Single edits to an antibody Fv against flagellar protein FliT

Target, FliT from Pseudomonadota: MSESSLLAELTLLETQLRDLSSAQSFEGLLSLLNAKHDFIHDLDVSIMNDDEKQAFISFSQTHYDVMLSIKAIREETLEELKGRSSAKKKVRQYKGVQNSAG

Starting Fv: VH: QVQLKESGPGLVQPSQTLSLTCTVSGFSLTKYAVNWVRQATGRGLEWMGGVTGSGTTKYNSALKSRLTITRDTSKSQVFLKMHSLQSEDTATYYCARNGFFGFGFPGEMDAWGQGTTVTVSS VL: DIQMTQSPASLSASLGETVTIECRASEDISNFLAWYQQKPGKSPQLLIYNAKYLETGVPSRFSGSGSGTQYSLKINSLQSEDVASYFCQHTFMAPRTFGGGTKLELK

Co-folded model of the target and the binder:
């Protein structure tokens, strides 16, 4: 019962992260991560079965991919705000590439 | 701005109890895990234990029998108490925060205090 | 407990050289690995998380690679400010153990 509940929760959380990231909903991402904070931070890999460990590893990879996308967008925004980037066409130097590699 | 600062006695006697305080600012202890790590002179780093944002503690098994980590979230403080000190407990003691968006999973430590040196004189 | 074996224990290199530090875990840690830099007299600072991603502010001459049980830190075009001790750490489960460290010095 609890093993299937953990697997389902990790799978749902990963799906929610992917959906919010695809929608570029950064407020939604922060809200979700805050709501799930204690669940995520108290995960104990040492008591997980193989299916739960795989779900945990997959979730963590998705989380890191989401964070890299946020970092890339933030870096592009900071370059534009320095006032010297308006002459450069706004290209996302990281657009689409790191998400597909995951 | 994220800051951590360790405080406590610099010199203690063998068999006594060490009490250290980590005072944090710029983040909430209910959102970030905080760890204790020590480094003996000329030696490597040893993770001692930590406390998560929910208050769950985890300990290095080698130290668990004599180590207690607690916190006061309203004062932004994390505490280390370690019994039965011996000369090999002489080290610099650091507190360090797990990183990014309030969860430290997978547990990398993205902010460190300056450390406090504890000498156990024999 | 997962043991982390780091090599070499010390190394000397010249400015502009490329150096590589190795870290081996006693079991698969699935890229849950961090690298830290500790300059003389200072606290450790995070360089790389999840085996390959640079922390904010870390120069691009640092890179991490590896998978499973084998991981590497590479420093391209060594600078004088890179003189430090370097530590790997697995972050897969408690206890989150460190490698023994690598002391990097200039020739």
């Amino acid at each position: 019962m609890s093993e299937s509940s953990l697997l389902a929760e990790l799978t749902l959380l990963e799906t929610q992260l992917r959906d919010l990231s695809s929608a570029q909903s950064f407020e939604g991402l922060l809200s979700l991560l805050n709501a799930k904070h204690d669940f995520i931070h108290d995960l104990d890999v040492s008591i997980m079965n193989d299916d739960e460990k795989q779900a945990f590893i997959s979730f963590s990879q998705t989380h890191y991919d989401v964070m890299l996308s946020i970092k890339a967008i933030r870096e592009e925004t900071l370059e534009e705000l320095k006032g010297r980037s308006s002459a450069k066409k706004k290209v996302r130097q990281y657009k689409g590439v790191q998400n597909s590699a995951g | 701005q994220v800051q951590l600062k360790e405080s406590g006695p610099g010199l203690v006697q063998p068999s006594q109890t060490l009490s250290l305080t980590c005072t944090v600012s710029g983040f909430s202890l209910t959102k970030y895990a905080v760890n204790w790590v020590r480094q003996a002179t000329g030696r490597g780093l040893e993770w001692m234990g930590g406390v998560t944002g929910s208050g769950t503690t985890k300990y290095n098994s080698a130290l668990k029998s004599r180590l207690t980590i607690t916190r006061d979230t309203s004062k932004s403080q994390v505490f280390l108490k370690m019994h039965s000190l011996q000369s090999e407990d002489t080290a610099t003691y650091y507190c360090a925060r797990n990183g990014f968006f309030g969860f430290g999973f997978p547990g990398e430590m993205d902010a460190w205090g300056q450390g406090t040196t504890v000498t156990v004189s024999s | 407990d997962i043991q982390m074996t780091q090599s070499p224990a010390s190394l000397s290199a010249s400015l502009g050289e490329t150096v590589t530090i190795e870290c081996r875990a006693s079991e698969d840690i699935s890229n849950f690995l961090a690298w830290y830099q500790q300059k003389p007299g200072k606290s450790p600072q995070l360089l790389i998380y999840n085996a390959k991603y640079l922390e904010t502010g870390v120069p691009s001459r640092f890179s991490g690679s590896g998978s499973g049980t084998q991981y590497s830190l590479k420093i391209n075009s060594l600078q004088s400010e890179d003189v430090a001790s370097y530590f790997c750490q697995h972050t897969f489960m408690a206890p989150r153990t460190f490698g023994g460290g690598t002391k990097l010095e200039l020739k």

The site is a largely helical face of FliT and an adjoining loop. Binder residues carry a VH or VL prefix and are numbered sequentially along each chain; unprefixed residues are the target's. Initially, CDR-H3 lays phenylalanines against L33, I40, F56, F59 and M67, while CDR-H2 makes polar contacts with acidic D42 and D44. VL covers V45, S46 and the helix from F56 to L68. All structures and binding effects described here are computed predictions, not measurements. Each round edits the best design so far, called the parent.

Round 1. Following VH F100->P, the complex is predicted to be more stable. In CDR-H3, the phenylalanine only grazes M67, and proline makes similarly faint contact with H41, H63 and M67. These contacts explain little, though proline may restrain the loop in a useful shape. The edit is carried forward.

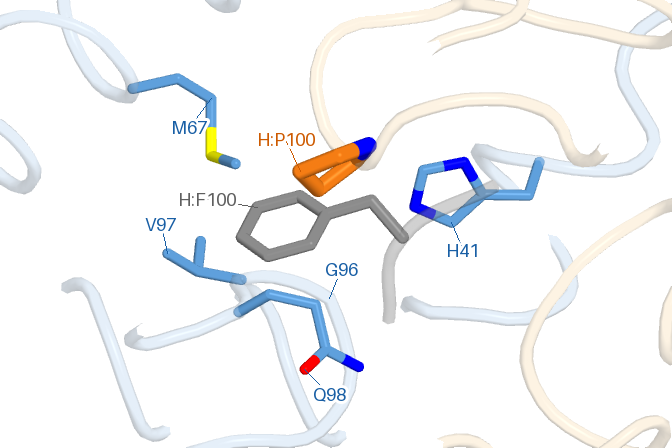
VH F100->P with target H41 and M67; close-ups show the old side chain in gray, the new in orange and target residues in blue. In every panel, a dashed line is a polar contact in that particular model; only those that persist from model to model count as bonds in the text.

Round 2. Adding VH F103->R should, by prediction, make binding much weaker. In the parent, this CDR-H3 ring rests against F56, F59, S60, H63 and Y64; with arginine, no reliable binding arrangement emerges. A charged group probably suits this aromatic patch poorly. The parent stands.

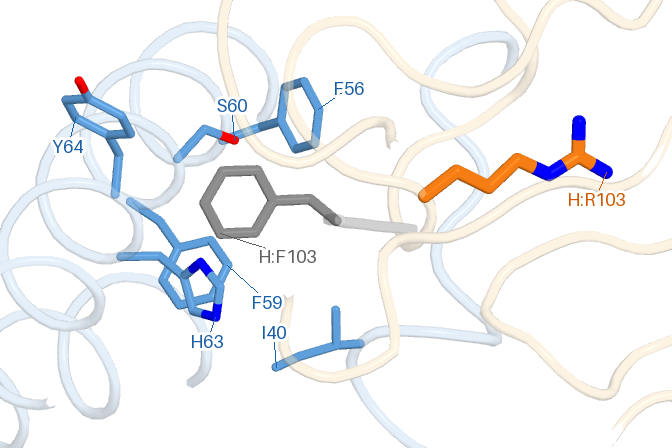
VH F103->R among target F56, F59, S60, H63 and Y64.

Round 3. In this model, VL F32->T appears to leave the Fv far worse at binding. The CDR-L1 phenylalanine lies against F56 and S60, whereas threonine keeps no consistent contact, presumably because it is too short to reach the helix. The edit is dropped.

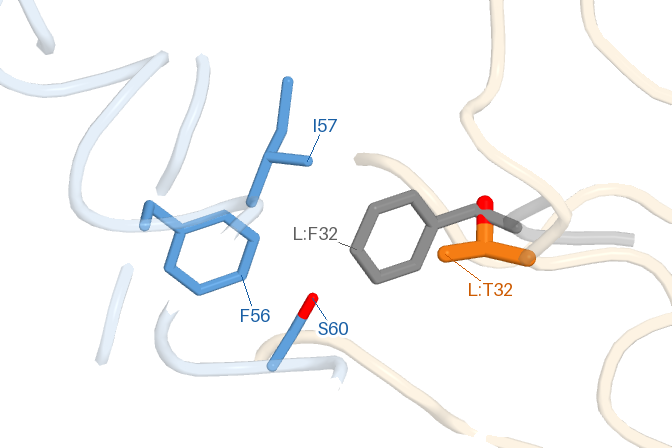
VL F32->T beside target F56, I57 and S60.

Round 4. The VH G104->L variant is predicted to be a much worse binder than the parent. The CDR-H3 glycine forms a main-chain hydrogen bond with the backbone of I40, and leucine holds no lasting contact. The added side chain may keep the two backbones apart. Glycine stays.

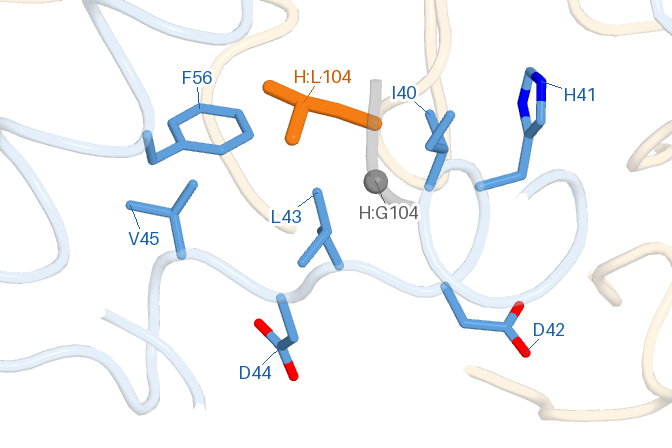
VH G104->L with target I40 through V45 and F56.

Round 5. Following VH S54->N, the modelled complex is less stable. Both serine and asparagine hydrogen-bond to D42 from CDR-H2, so the contacts do not account for the loss. The longer amide may fit the spacing less comfortably. The parent is unchanged.

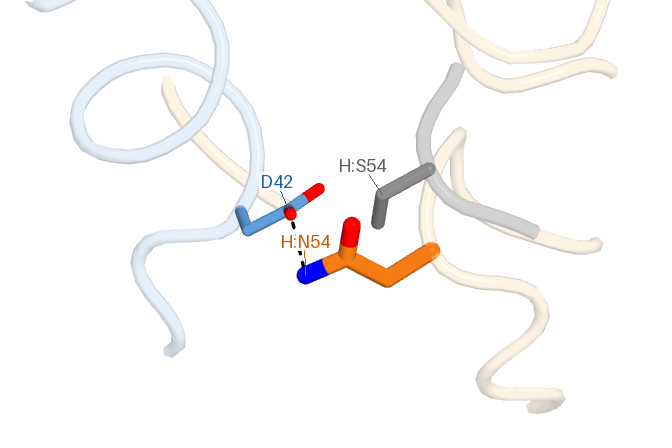
VH S54->N beside target D42.

Round 6. Adding VH S54->Y is expected to make binding much weaker. Serine donates a hydrogen bond to D42, but the tyrosine variant cannot be placed on the target with confidence. Together with round 5, this suggests that the position suits a small donor. Serine is retained.

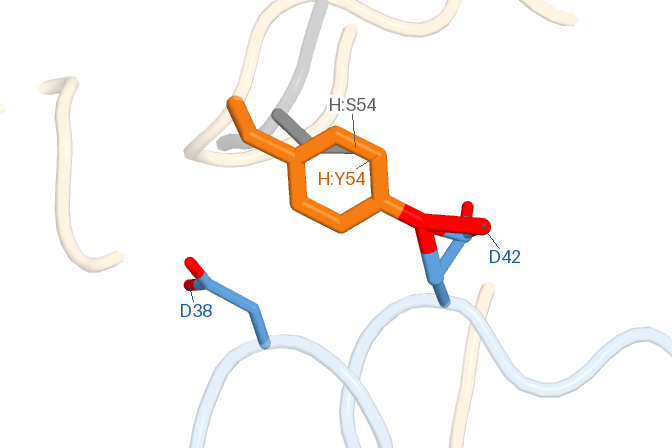
VH S54->Y with target D38 and D42.

Round 7. In this model, VH T52->Y appears to leave the Fv worse at binding. This CDR-H2 position trades a hydrogen bond to D42 for packing against H41 and D42. A ring is probably a poorer partner for the carboxylate than a well-placed hydroxyl. The edit is not kept.

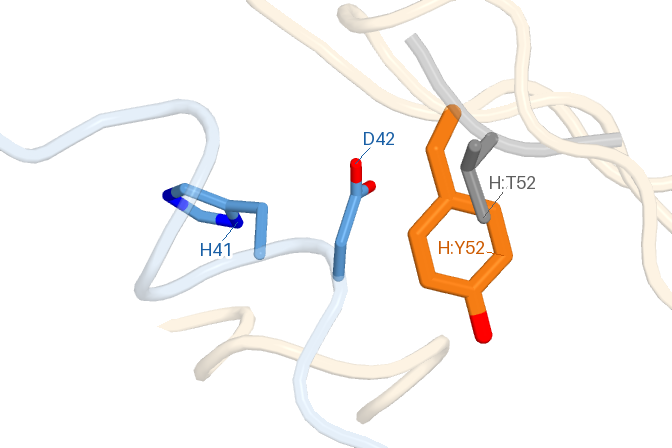
VH T52->Y with target H41 and D42.

Round 8. The VL M93->I variant looks, as modelled, like a worse binder than the parent. Either CDR-L3 side chain sits against V45 and S46, and VH T52 even gains packing on D42, so the contacts leave the result unexplained. Flexible methionine may follow the target loop better than branched isoleucine. Methionine stays.

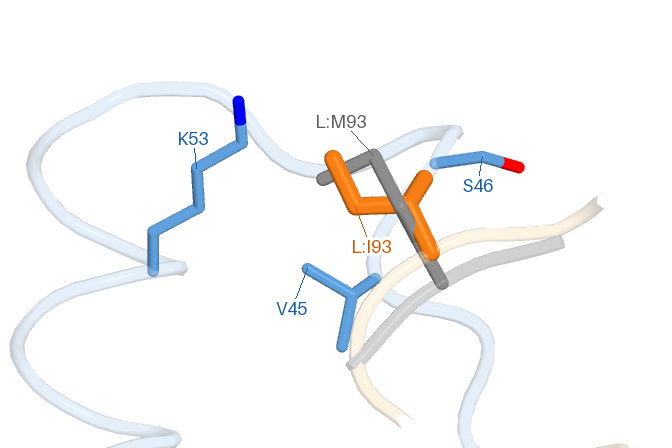
VL M93->I near target V45, S46 and K53.

Round 9. Following VH K58->R, the complex is predicted to be more stable. Lysine forms a salt bridge from CDR-H2 to D44; arginine preserves it and also packs against that residue. Its broad, flat guanidinium group plausibly engages the aspartate more fully. The edit joins VH F100->P in the parent.

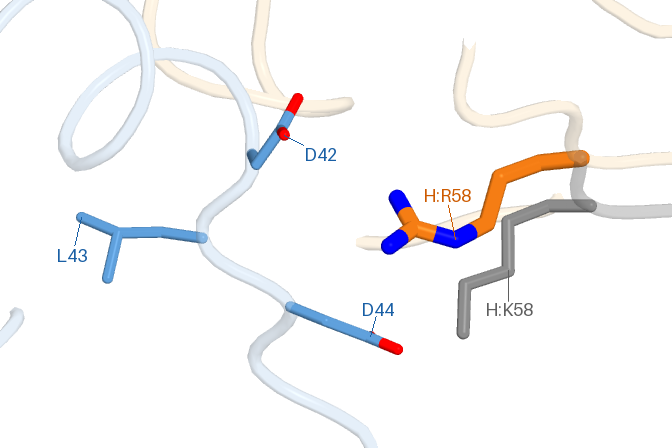
VH K58->R with target D42, L43 and D44.

Round 10. Adding VH G104->Y is expected to make binding weaker. In this parent, glycine only brushes I40, H41 and L43. Tyrosine packs against I40, L43, F56, F59 and S60 and hydrogen-bonds to H63. However, VH F103 loses F56 and F59, and VH G102 loses its backbone hydrogen bond to H41. The new ring seems to compete with its neighbour for the same surface, and the edit is dropped.

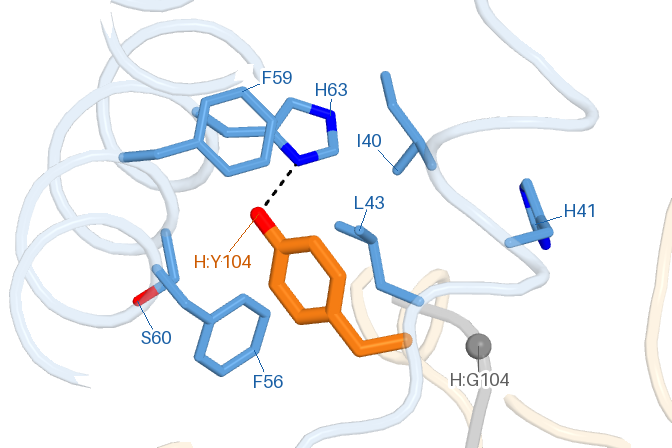
VH G104->Y among target I40, L43, F56, F59, S60 and H63.

Round 11. In this model, VH G102->I appears to leave the Fv far worse at binding. The CDR-H3 glycine's backbone hydrogen bond to H41 gives way to glancing contact with H41, H63 and M67. The Fv shifts, and VH F103 loses F56, S60 and Y64. New contacts, from VH R58 to the D42 backbone and from VH F105 to F56, apparently do not compensate. There is probably no room for a bulky side chain, and glycine remains.

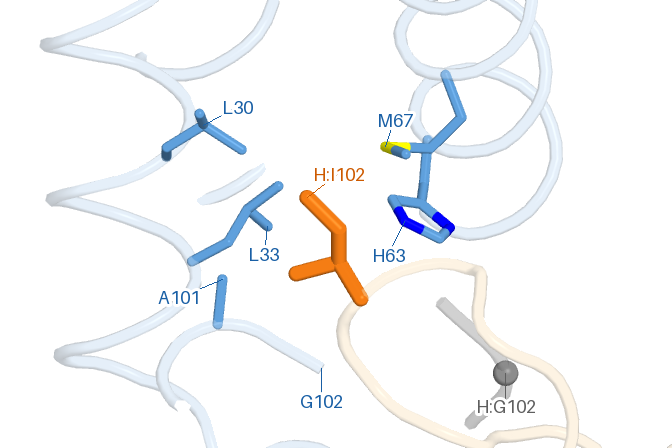
VH G102->I near target L33, H63 and M67, with the old binder laid onto the new pose.

Round 12. The VH P106->S variant is predicted to be a much better binder than the parent. This CDR-H3 proline has no persistent target contact, while serine rests against F56. In CDR-H1, VH K31 gains a salt bridge with D38, and VH Y32 settles against H37 and H41. The packing of VH S54 on D38 and of VH R58 on D44 is lost, as is the bond from VH G102 to H41. Removing proline's constraint may let the loops seat differently. The edit is carried forward.

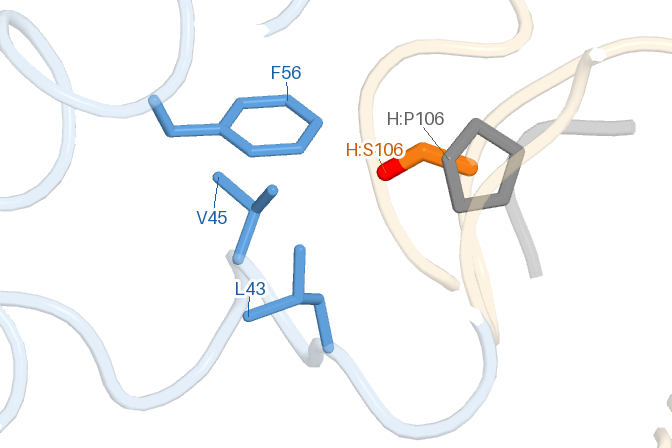
VH P106->S with target L43, V45 and F56.

Round 13. Following VH G107->P, the modelled complex is far less stable. Both residues merely skim Y64, but the Fv moves on the target, and the CDR-H1 contacts gained in round 12 disappear. VH R58 adds contacts with D42 and D44, and VH F103 with L33, seemingly to little benefit. Proline likely forces an unsuitable CDR-H3 shape. The parent stands.

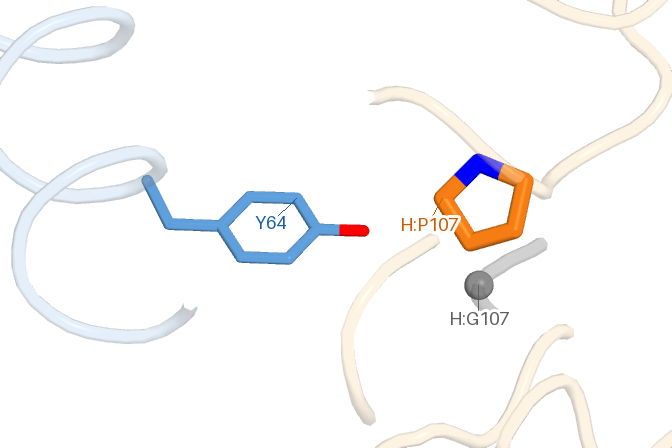
VH G107->P beside target Y64.

Round 14. Adding VH F105->L should leave predicted binding about the same. The CDR-H3 phenylalanine packs against D44 and shares a backbone hydrogen bond with L43; leucine only grazes L43, and VH S106 loses F56. These contacts therefore seem to contribute little. The parent keeps phenylalanine.

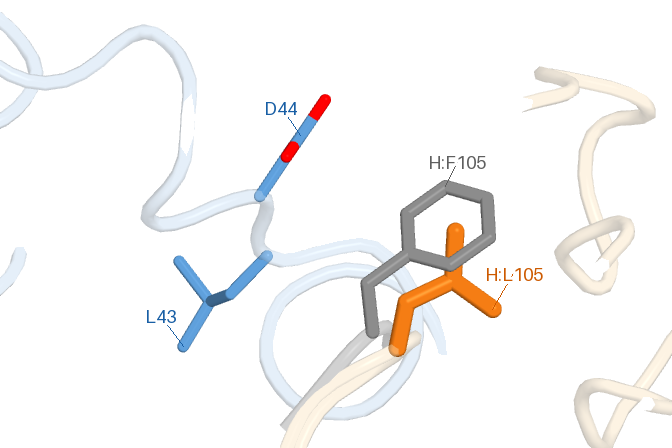
VH F105->L with target L43 and D44.

Round 15. In this model, VH S106->T appears to leave the Fv far worse at binding. Threonine meets F56 as serine does, yet VH K31 loses its salt bridge with D38, and VH Y32 loses H37 and H41. Read with round 14, this suggests that seating CDR-H1 matters more than touching F56 from here, and that one extra methyl can disturb it. Serine stays.

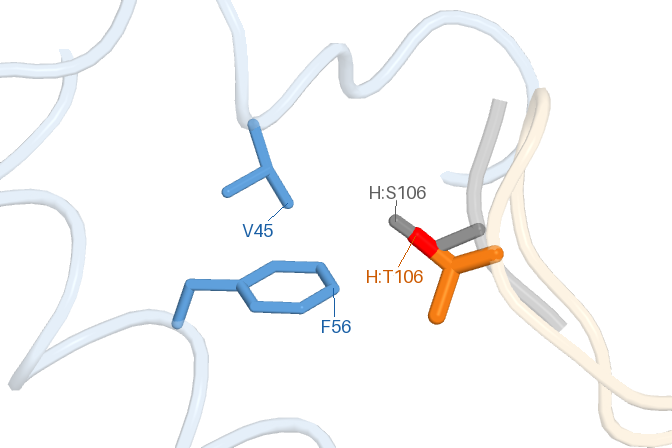
VH S106->T with target V45 and F56.

Round 16. The VH S106->Y variant looks, as modelled, like a much worse binder than the parent. Tyrosine exchanges the F56 contact for a hydrogen bond to D44. VH S54 regains D38 and VH G104 bonds to the I40 backbone, but the same CDR-H1 contacts are lost again. Extra bulk here seems incompatible with the parent's seating, and the edit is dropped.

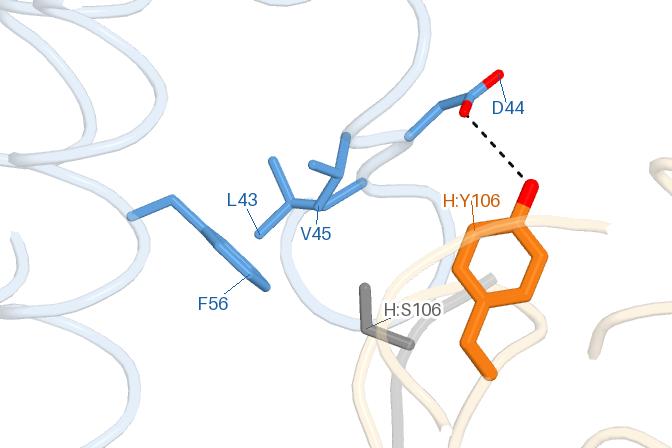
VH S106->Y with target L43, D44, V45 and F56.

The best design combines VH K58->R, VH F100->P and VH P106->S. It is predicted to bind far better than the starting Fv, and its interface is modelled with confidence.

Final Fv: VH: QVQLKESGPGLVQPSQTLSLTCTVSGFSLTKYAVNWVRQATGRGLEWMGGVTGSGTTRYNSALKSRLTITRDTSKSQVFLKMHSLQSEDTATYYCARNGPFGFGFSGEMDAWGQGTTVTVSS VL: DIQMTQSPASLSASLGETVTIECRASEDISNFLAWYQQKPGKSPQLLIYNAKYLETGVPSRFSGSGSGTQYSLKINSLQSEDVASYFCQHTFMAPRTFGGGTKLELK

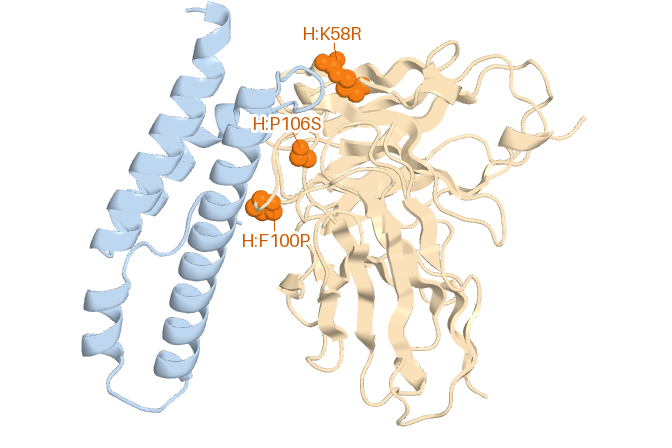
The final complex, with the target in pale blue, the binder in pale orange and side chains that differ from the start as orange spheres.

Against this face of FliT, the predictions favor aromatic rings on the helical patch around F56 and S60, supplied by VH F103 and VL F32. Charge at the first or a short side chain at the second is very costly. Along the target loop, they favor small hydroxyl residues at VH 52 and VH 54 near D42, arginine at VH 58 opposite D44, and methionine over isoleucine at VL 93 beside V45.

In CDR-H3, the predictions favor proline at VH 100, glycine at VH 102, VH 104 and VH 107, and serine at VH 106, while VH 105 tolerates leucine. This combination appears to let VH K31 and VH Y32 engage H37, D38 and H41. The edits to avoid are those that enlarge or stiffen the small loop residues, even when the new side chain makes contacts of its own.